# A nanobody against an actinomycete core-binding domain

The target was a core-binding (CB) domain-containing protein from Actinomycetes, possibly a single domain of it: MSRDDVAAAQGALLRAVLAGADVPPGFDPEVVRVEAAALLGKRRRIVRDIDPETADALGDRFAELFAEYARGNPRRSGSRFREDAAAFAEWAVEHGHLPRARRRWWRKER

The starting binder was a nanobody of 114 residues: QVQLVESGGGLVQAEGSLRLSCLVSGDIDGYIFMGWYRQAPGKQREFVARIYDNGNIRYADSVRGRFTISKDNSKKTLYLQMGSLQPEDTAVYYCRLISDDDYWGQGTQVTVSS

A model of the two together, with the target as the first chain:
């Protein structure tokens, strides 16, 4: 396996873990799914801790909606938690799950 | 660059009190919250208390009424006043700060003897 083949396989693994893409050859799909679920859970809890008002407003649907958001919005290299929380809140408004609200105190002024 | 250094841990008898401190160095403008977490031997790290920059406070159910989180912005210090300590509170206690990034201290040991 060449260095280019290794880099391609690593990129495919990251897409599977972070964005739900197909599991590349040579990796156990069950291990990848467990890792992806763990990473999603950690990401969701950080967003809930940053913005509990949005999470509380969504109630029992928060976990499901966050998962939907995350599938279409994988974490970027170098992305920040404040940006992720703001993006989820905006996504929820744009998709009709929340009414548009005043800016949260924890968002940075642009 | 933010660094967190915990202090104030030690050995204390059951029903005793202890105050933990977390000194924050670096630029903390615009942080979202600071908090305390703990990890007992063989257990996962768990949430203890959190204070947001706007002053809102949250506690784990297991410590509500016994622990008090506070901060002193002039000293850039986060505190945890722990009262009515029990052996089950024995753990390494970690300071956390969430801003654009997630920062953790190295921890301070609290041991509560019966």
């Amino acid at each position: 396996m060449s260095r280019d083949d290794v880099a391609a396989a690593q990129g495919a693994l990251l897409r599977a873990v972070l964005a739900g893409a197909d599991v590349p050859p040579g990796f156990d799909p069950e291990v990848v799914r467990v890792e992806a679920a763990a990473l999603l859970g950690k990401r969701r809890r950080i967003v809930r801790d940053i913005d509990p008002e949005t999470a509380d407003a969504l109630g029992d649907r928060f976990a499901e909606l966050f998962a939907e958001y995350a599938r279409g919005n994988p974490r970027r290299s170098g992305s920040r938690f404040r940006e992720d929380a703001a993006a989820f809140a905006e996504w929820a408004v744009e998709h009709g799950h929340l009414p548009r609200a005043r800016r949260r105190w924890w968002r940075k002024e642009r | 660059q933010v660094q967190l250094v915990e202090s104030g841990g030690g050995l204390v008898q059951a029903e005793g009190s202890l105050r933990l401190s977390c000194l924050v160095s670096g630029d903390i403008d615009g942080y979202i919250f600071m908090g305390w977490y703990r990890q007992a031997p063989g257990k996962q790290r768990e949430f203890v208390a959190r204070i947001y920059d706007n002053g809102n406070i949250r506690y784990a159910d297991s410590v509500r009424g016994r622990f008090t989180i506070s901060k002193d912005n002039s000293k850039k210090t986060l505190y945890l006043q722990m009262g009515s300590l029990q052996p089950e509170d024995t753990a390494v206690y970690y300071c956390r700060l969430i801003s654009d990034d997630d920062y953790w201290g190295q921890g301070t040991q609290v041991t509560v003897s019966s």

The site combined helical residues of the target, including D49, I50, F81 and R82, with loop residues such as R80 and W105. In the starting model, the binder's CDR1 lay against D49, I50 and R82, its CDR2 against D49 and W105, and its CDR3 against I50, R80 and F81. Numbering is sequential along each chain and follows no antibody scheme. All structures and effects on binding described here were computed, and none was measured.

## CDR1 and the target's helices

Round 1 replaced the binder's F33 with proline, F33P, and the predicted effect was strongly negative. The phenylalanine had rested against the target's D49, whereas the variant could not be placed on the target with any confidence. Proline both removes the aromatic ring and restricts the backbone, and either could have been responsible. The starting design remained the running best.

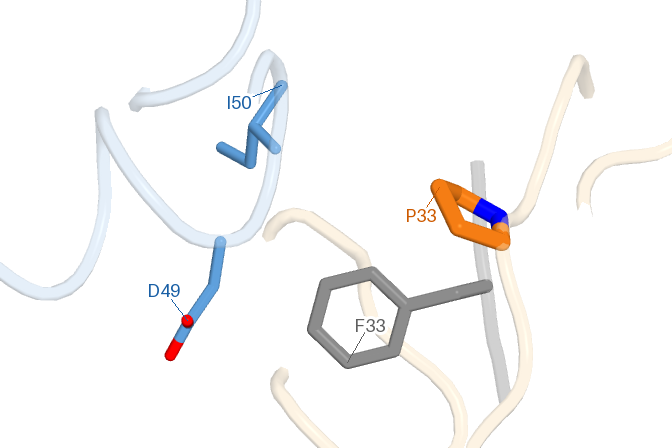
F33P is shown beside the target's D49 and I50, with the old side chain in gray, the new one in orange and target residues in blue. The close-ups each come from a single predicted structure, whose polar contacts are dashed; the text goes by what most predictions agree on, which may be fewer bonds.

In round 2, Y31D left predicted affinity essentially unchanged and was not kept. The binder's tyrosine had only grazed the target's R82, while the aspartate hydrogen-bonded to it through the backbone. Elsewhere, the binder's Y52 gained packing on the target's I50 and the binder's D53 formed a salt bridge with R82, but the binder's D100 lost its packing and salt bridge with the target's R80. These changes may have cancelled out.

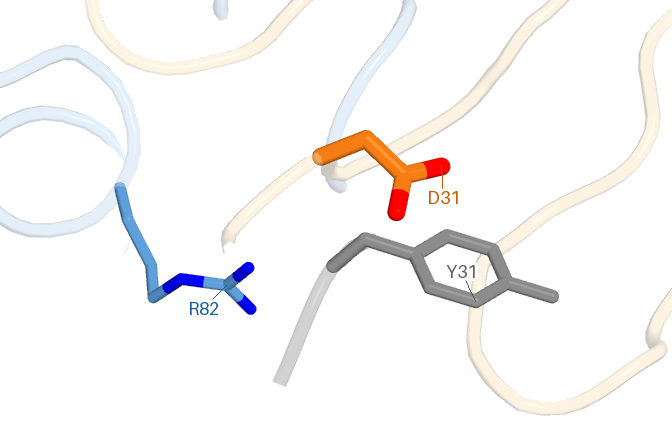
Y31D is shown with the target's R82.

Y31L, in round 3, outperformed the starting design in silico and became the running best. Leucine also made a backbone hydrogen bond to the target's R82, but since aspartate had done so without benefit, that bond alone hardly explained the gain. The difference may have lain in CDR2, where the binder's Y52 gained a hydrogen bond to the backbone of the target's I50 and packing on W106, and the binder's N56 bonded to the backbone of the target's W105. These apparently outweighed the contacts lost from the binder's G30, N54 and D100 to the target's R82, W105 and R80, respectively.

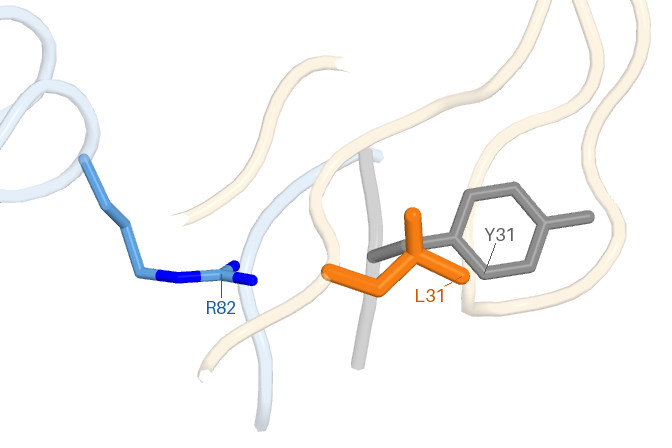
Y31L is shown with the target's R82.

## CDR2 and the surface around the target's D49

With Y52W in round 4, predicted affinity increased, and the replacement joined Y31L in the running best. The binder's tyrosine had hydrogen-bonded to the backbone of the target's D49 and I50 and packed against W105 and W106. Tryptophan kept the I50 bond and the W106 contact, gave up the other two, and now lay against the target's I50 and P52. A broad indole probably suited this nonpolar patch because it could cover it while still donating a hydrogen bond.

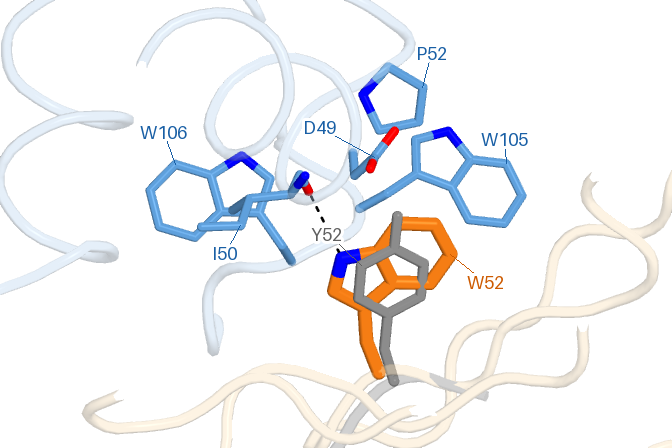
Y52W is shown among the target's D49, I50, P52, W105 and W106.

Round 5 introduced F33W, which gave a far poorer predicted binder and was discarded. The binder's F33 was by now packed against both D49 and I50 of the target, and with tryptophan no reliable complex emerged. Taken with the proline result, this suggested a closely fitted position, where a larger ring was no substitute for phenylalanine.

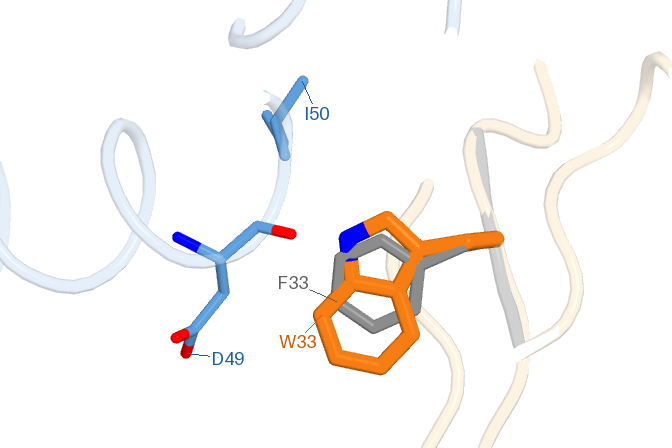
F33W, laid onto the earlier design's pose, is shown with the target's D49 and I50.

The predicted effect of N54L in round 6 was negative, so the asparagine stayed. In the running best, the binder's N54 hydrogen-bonded to the backbone of the target's W105, which leucine merely brushed. The binder's I32 and W52 also lost their packing on the target's F81 and I50, respectively, and a new salt bridge from the binder's D53 to the target's K108 did not make up for it. Exposed loop backbone seemed better served by an amide than by a hydrocarbon side chain.

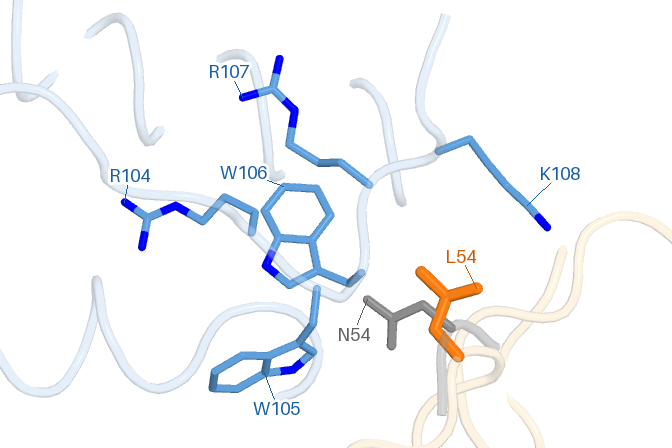
N54L is shown beside the target's R104, W105, W106, R107 and K108.

In round 7, D53G underperformed the running best in silico and was dropped. Neither aspartate nor glycine held a steady contact with the target, so local contacts did not explain the result. The one loss was in CDR1, where the salt bridge between the binder's D29 and the target's R80 disappeared. Glycine may have loosened CDR2, or the missing negative charge may have mattered near so many basic target residues.

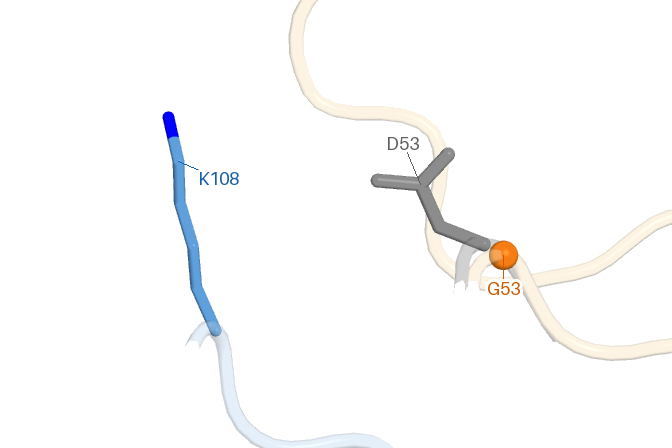
D53G is shown with the target's K108.

Predicted affinity decreased with R58H in round 8, and the arginine was retained. The binder's R58 had lain across the target's P52 and formed a salt bridge with the target's D56. Histidine, shorter and mostly uncharged, made no lasting contact, and the pose shifted. The binder's R50 lost its packing and salt bridge with the target's D49, and the binder's W52 lost its hydrogen bond to the target's I50. New contacts from CDR3 to the target's K42, I46 and D49 did not compensate, suggesting that R58 helped set the nanobody's orientation.

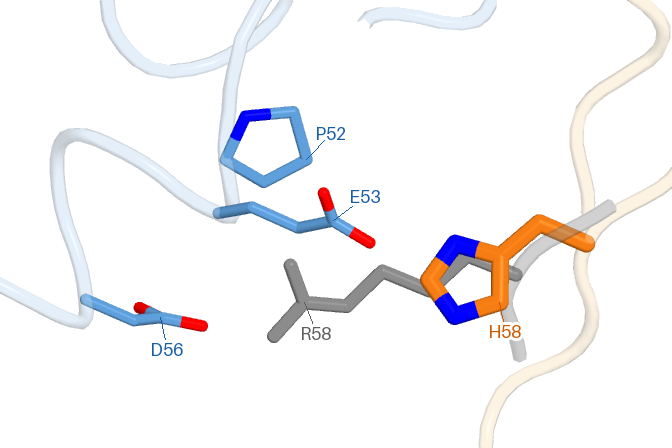
R58H is shown with the target's P52, E53 and D56.

## CDR3 and the target's I46, D49 and F81

Round 9 brought R96Q, a poorer predicted binder that was not carried forward. The binder's R96 had formed a salt bridge with the target's D49, which neutral glutamine scarcely reached. The binder's Y37 picked up a hydrogen bond to D49, and its D102 gained a salt bridge with the target's R45 and packing on I46, while its W52 slipped off the target's I50. The new contacts were apparently worth less than that packing and a positive charge beside D49.

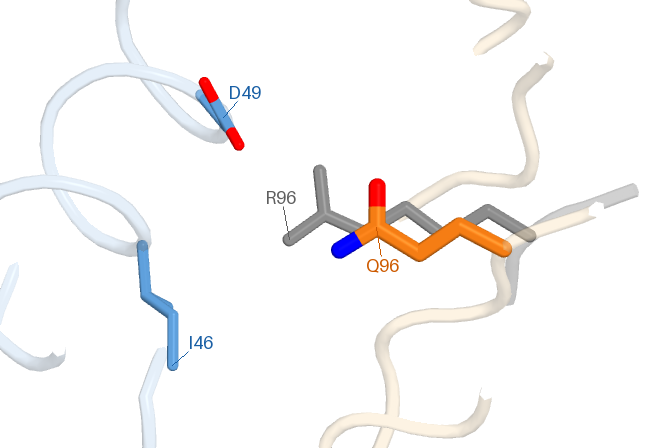
R96Q is shown with the target's I46 and D49.

D101P, in round 10, sharply decreased predicted affinity and was set aside. The binder's D101 had made only marginal contact with the target's F81, yet the variant had no dependable binding pose. So light a contact could not account for the loss, and proline may instead have distorted CDR3.

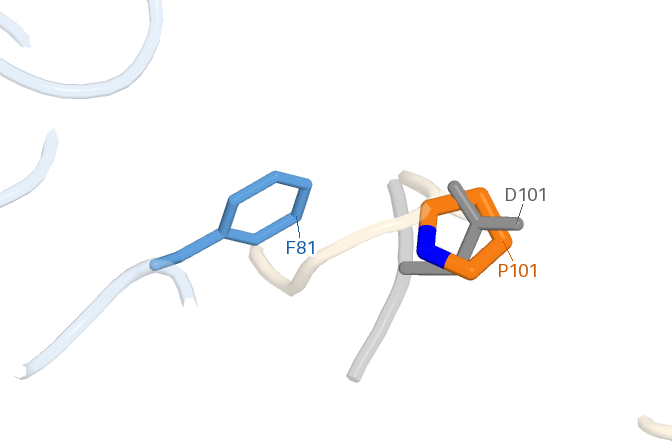
D101P, laid onto the earlier design's pose, is shown with the target's F81.

In round 11, the predicted effect of S99G was neutral, and the running best kept its serine. Both residues only skimmed the target's F81. A salt bridge appeared between the binder's D53 and the target's K108 without an evident benefit, and the serine side chain seemed to contribute little.

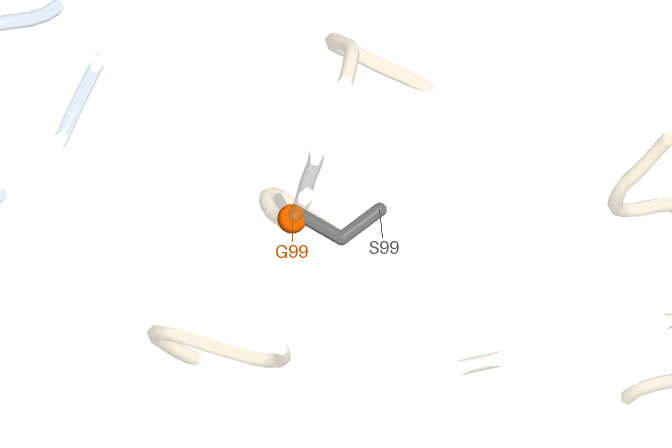
S99G is shown with no target residue close enough to be drawn.

D102W underperformed badly in silico in round 12 and was also left out. The binder's D102 had lightly touched the target's I46 and F81, but the tryptophan variant yielded no trustworthy arrangement of the two proteins. Despite those hydrophobic neighbors, there may have been no room for an indole, or CDR3 may have depended on the aspartate for its shape.

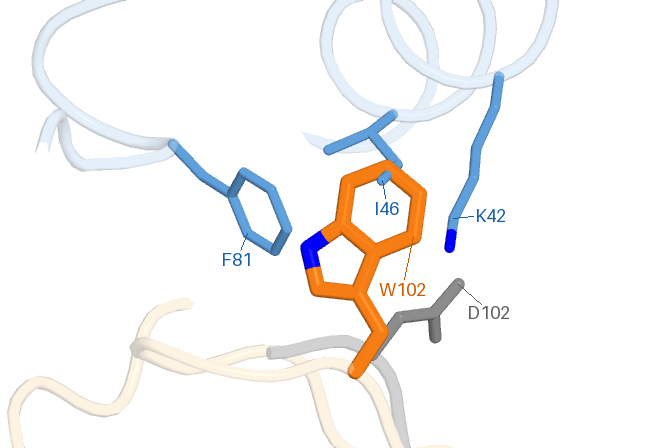
D102W, laid onto the earlier design's pose, is shown with the target's K42, I46 and F81.

## CDR1 and CDR2 near the target's R82 and W105

Round 13 introduced G30D, which gave a better predicted binder and joined Y31L+Y52W in the running best. The binder's glycine had been barely within reach of the target's R80 and R82. Aspartate formed a salt bridge with R82, with no contacts gained or lost elsewhere. The likely explanation was that a carboxylate now met a positive charge without disturbing the rest of the interface.

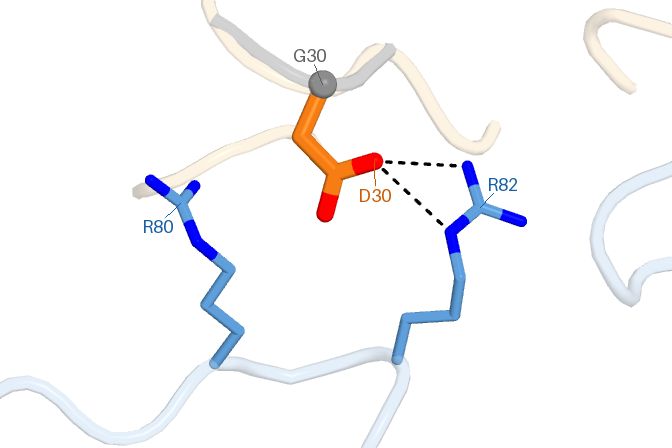
G30D is shown with the target's R80 and R82.

For W52F in round 14, the predicted effect was negative, and tryptophan stayed. The binder's W52 had packed against the target's I50, P52 and W105 and hydrogen-bonded to the I50 backbone. Phenylalanine kept the packing on I50 and P52 but lost W105 and, having no donor, the hydrogen bond. Tyrosine had offered the bond without that packing, so tryptophan's advantage probably came from supplying both.

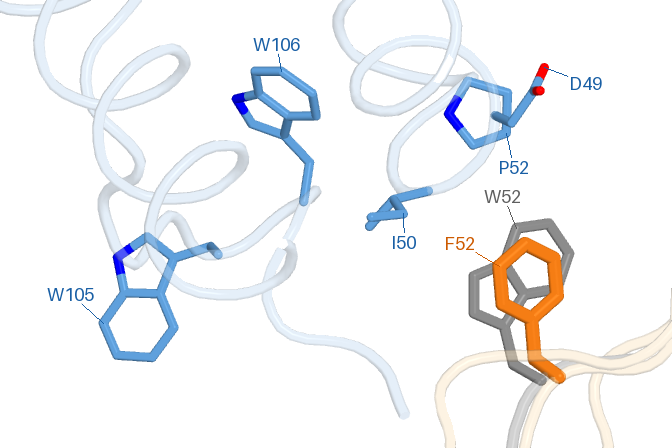
W52F is shown among the target's D49, I50, P52, W105 and W106.

F33P was tried again in round 15, and predicted affinity fell steeply, leaving the running best unchanged. Without the binder's phenylalanine against the target's D49 and I50, there was once more no credible pose. The gains at neighboring positions had not made proline tolerable.

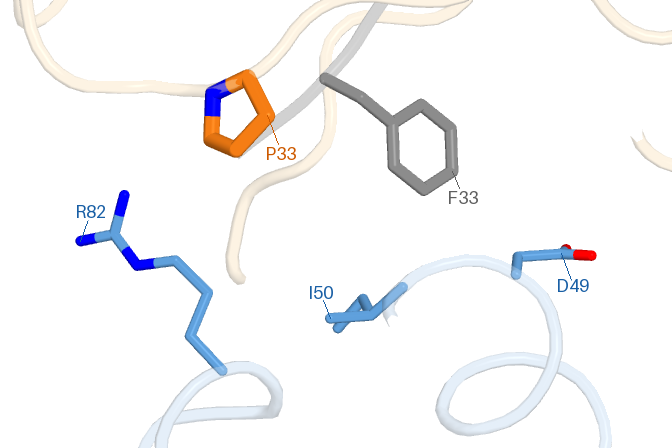
F33P is shown with the target's D49, I50 and R82.

In round 16, N56Y performed about as well as the running best in silico and was not adopted. The binder's asparagine and the tyrosine that replaced it both packed against the target's W105. The aromatic ring found no additional partner, which may be why it added nothing.

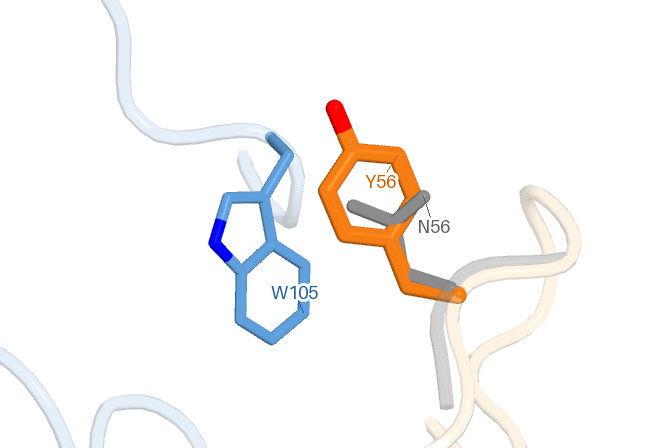
N56Y is shown with the target's W105.

## The interface as a whole

The best design overall carried G30D+Y31L+Y52W: QVQLVESGGGLVQAEGSLRLSCLVSGDIDDLIFMGWYRQAPGKQREFVARIWDNGNIRYADSVRGRFTISKDNSKKTLYLQMGSLQPEDTAVYYCRLISDDDYWGQGTQVTVSS

It was a far better predicted binder than the starting design, and its interface was modelled with confidence.

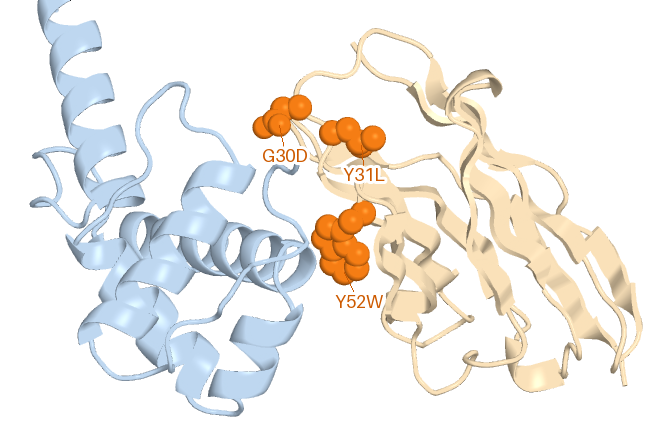
The whole final complex is shown with the target in pale blue, the binder in pale orange and the side chains that differ from the start as orange spheres.

The predictions favored a nonpolar center on the target's I50, P52 and F81, covered by the binder's I32, F33, W52 and I98, although I32 and I98 were never varied. Position 33 did best with phenylalanine, and position 52 with a large aromatic that could also donate a hydrogen bond. Around this center, they favored complementary charges: the binder's R50 and R96 at the target's D49, the binder's R58 at the target's D56, and the binder's D29 and D30 at the target's R80 and R82. Leucine was preferred at binder position 31, asparagine at 54 and aspartate at 53, while positions 56 and 99 tolerated the replacements tried.

The changes to avoid, by these predictions, were proline at binder positions 33 or 101, tryptophan at 33 or 102, and loss of the arginine at 58 or 96. A light contact with the target was no assurance that a position could safely be changed, especially in CDR3.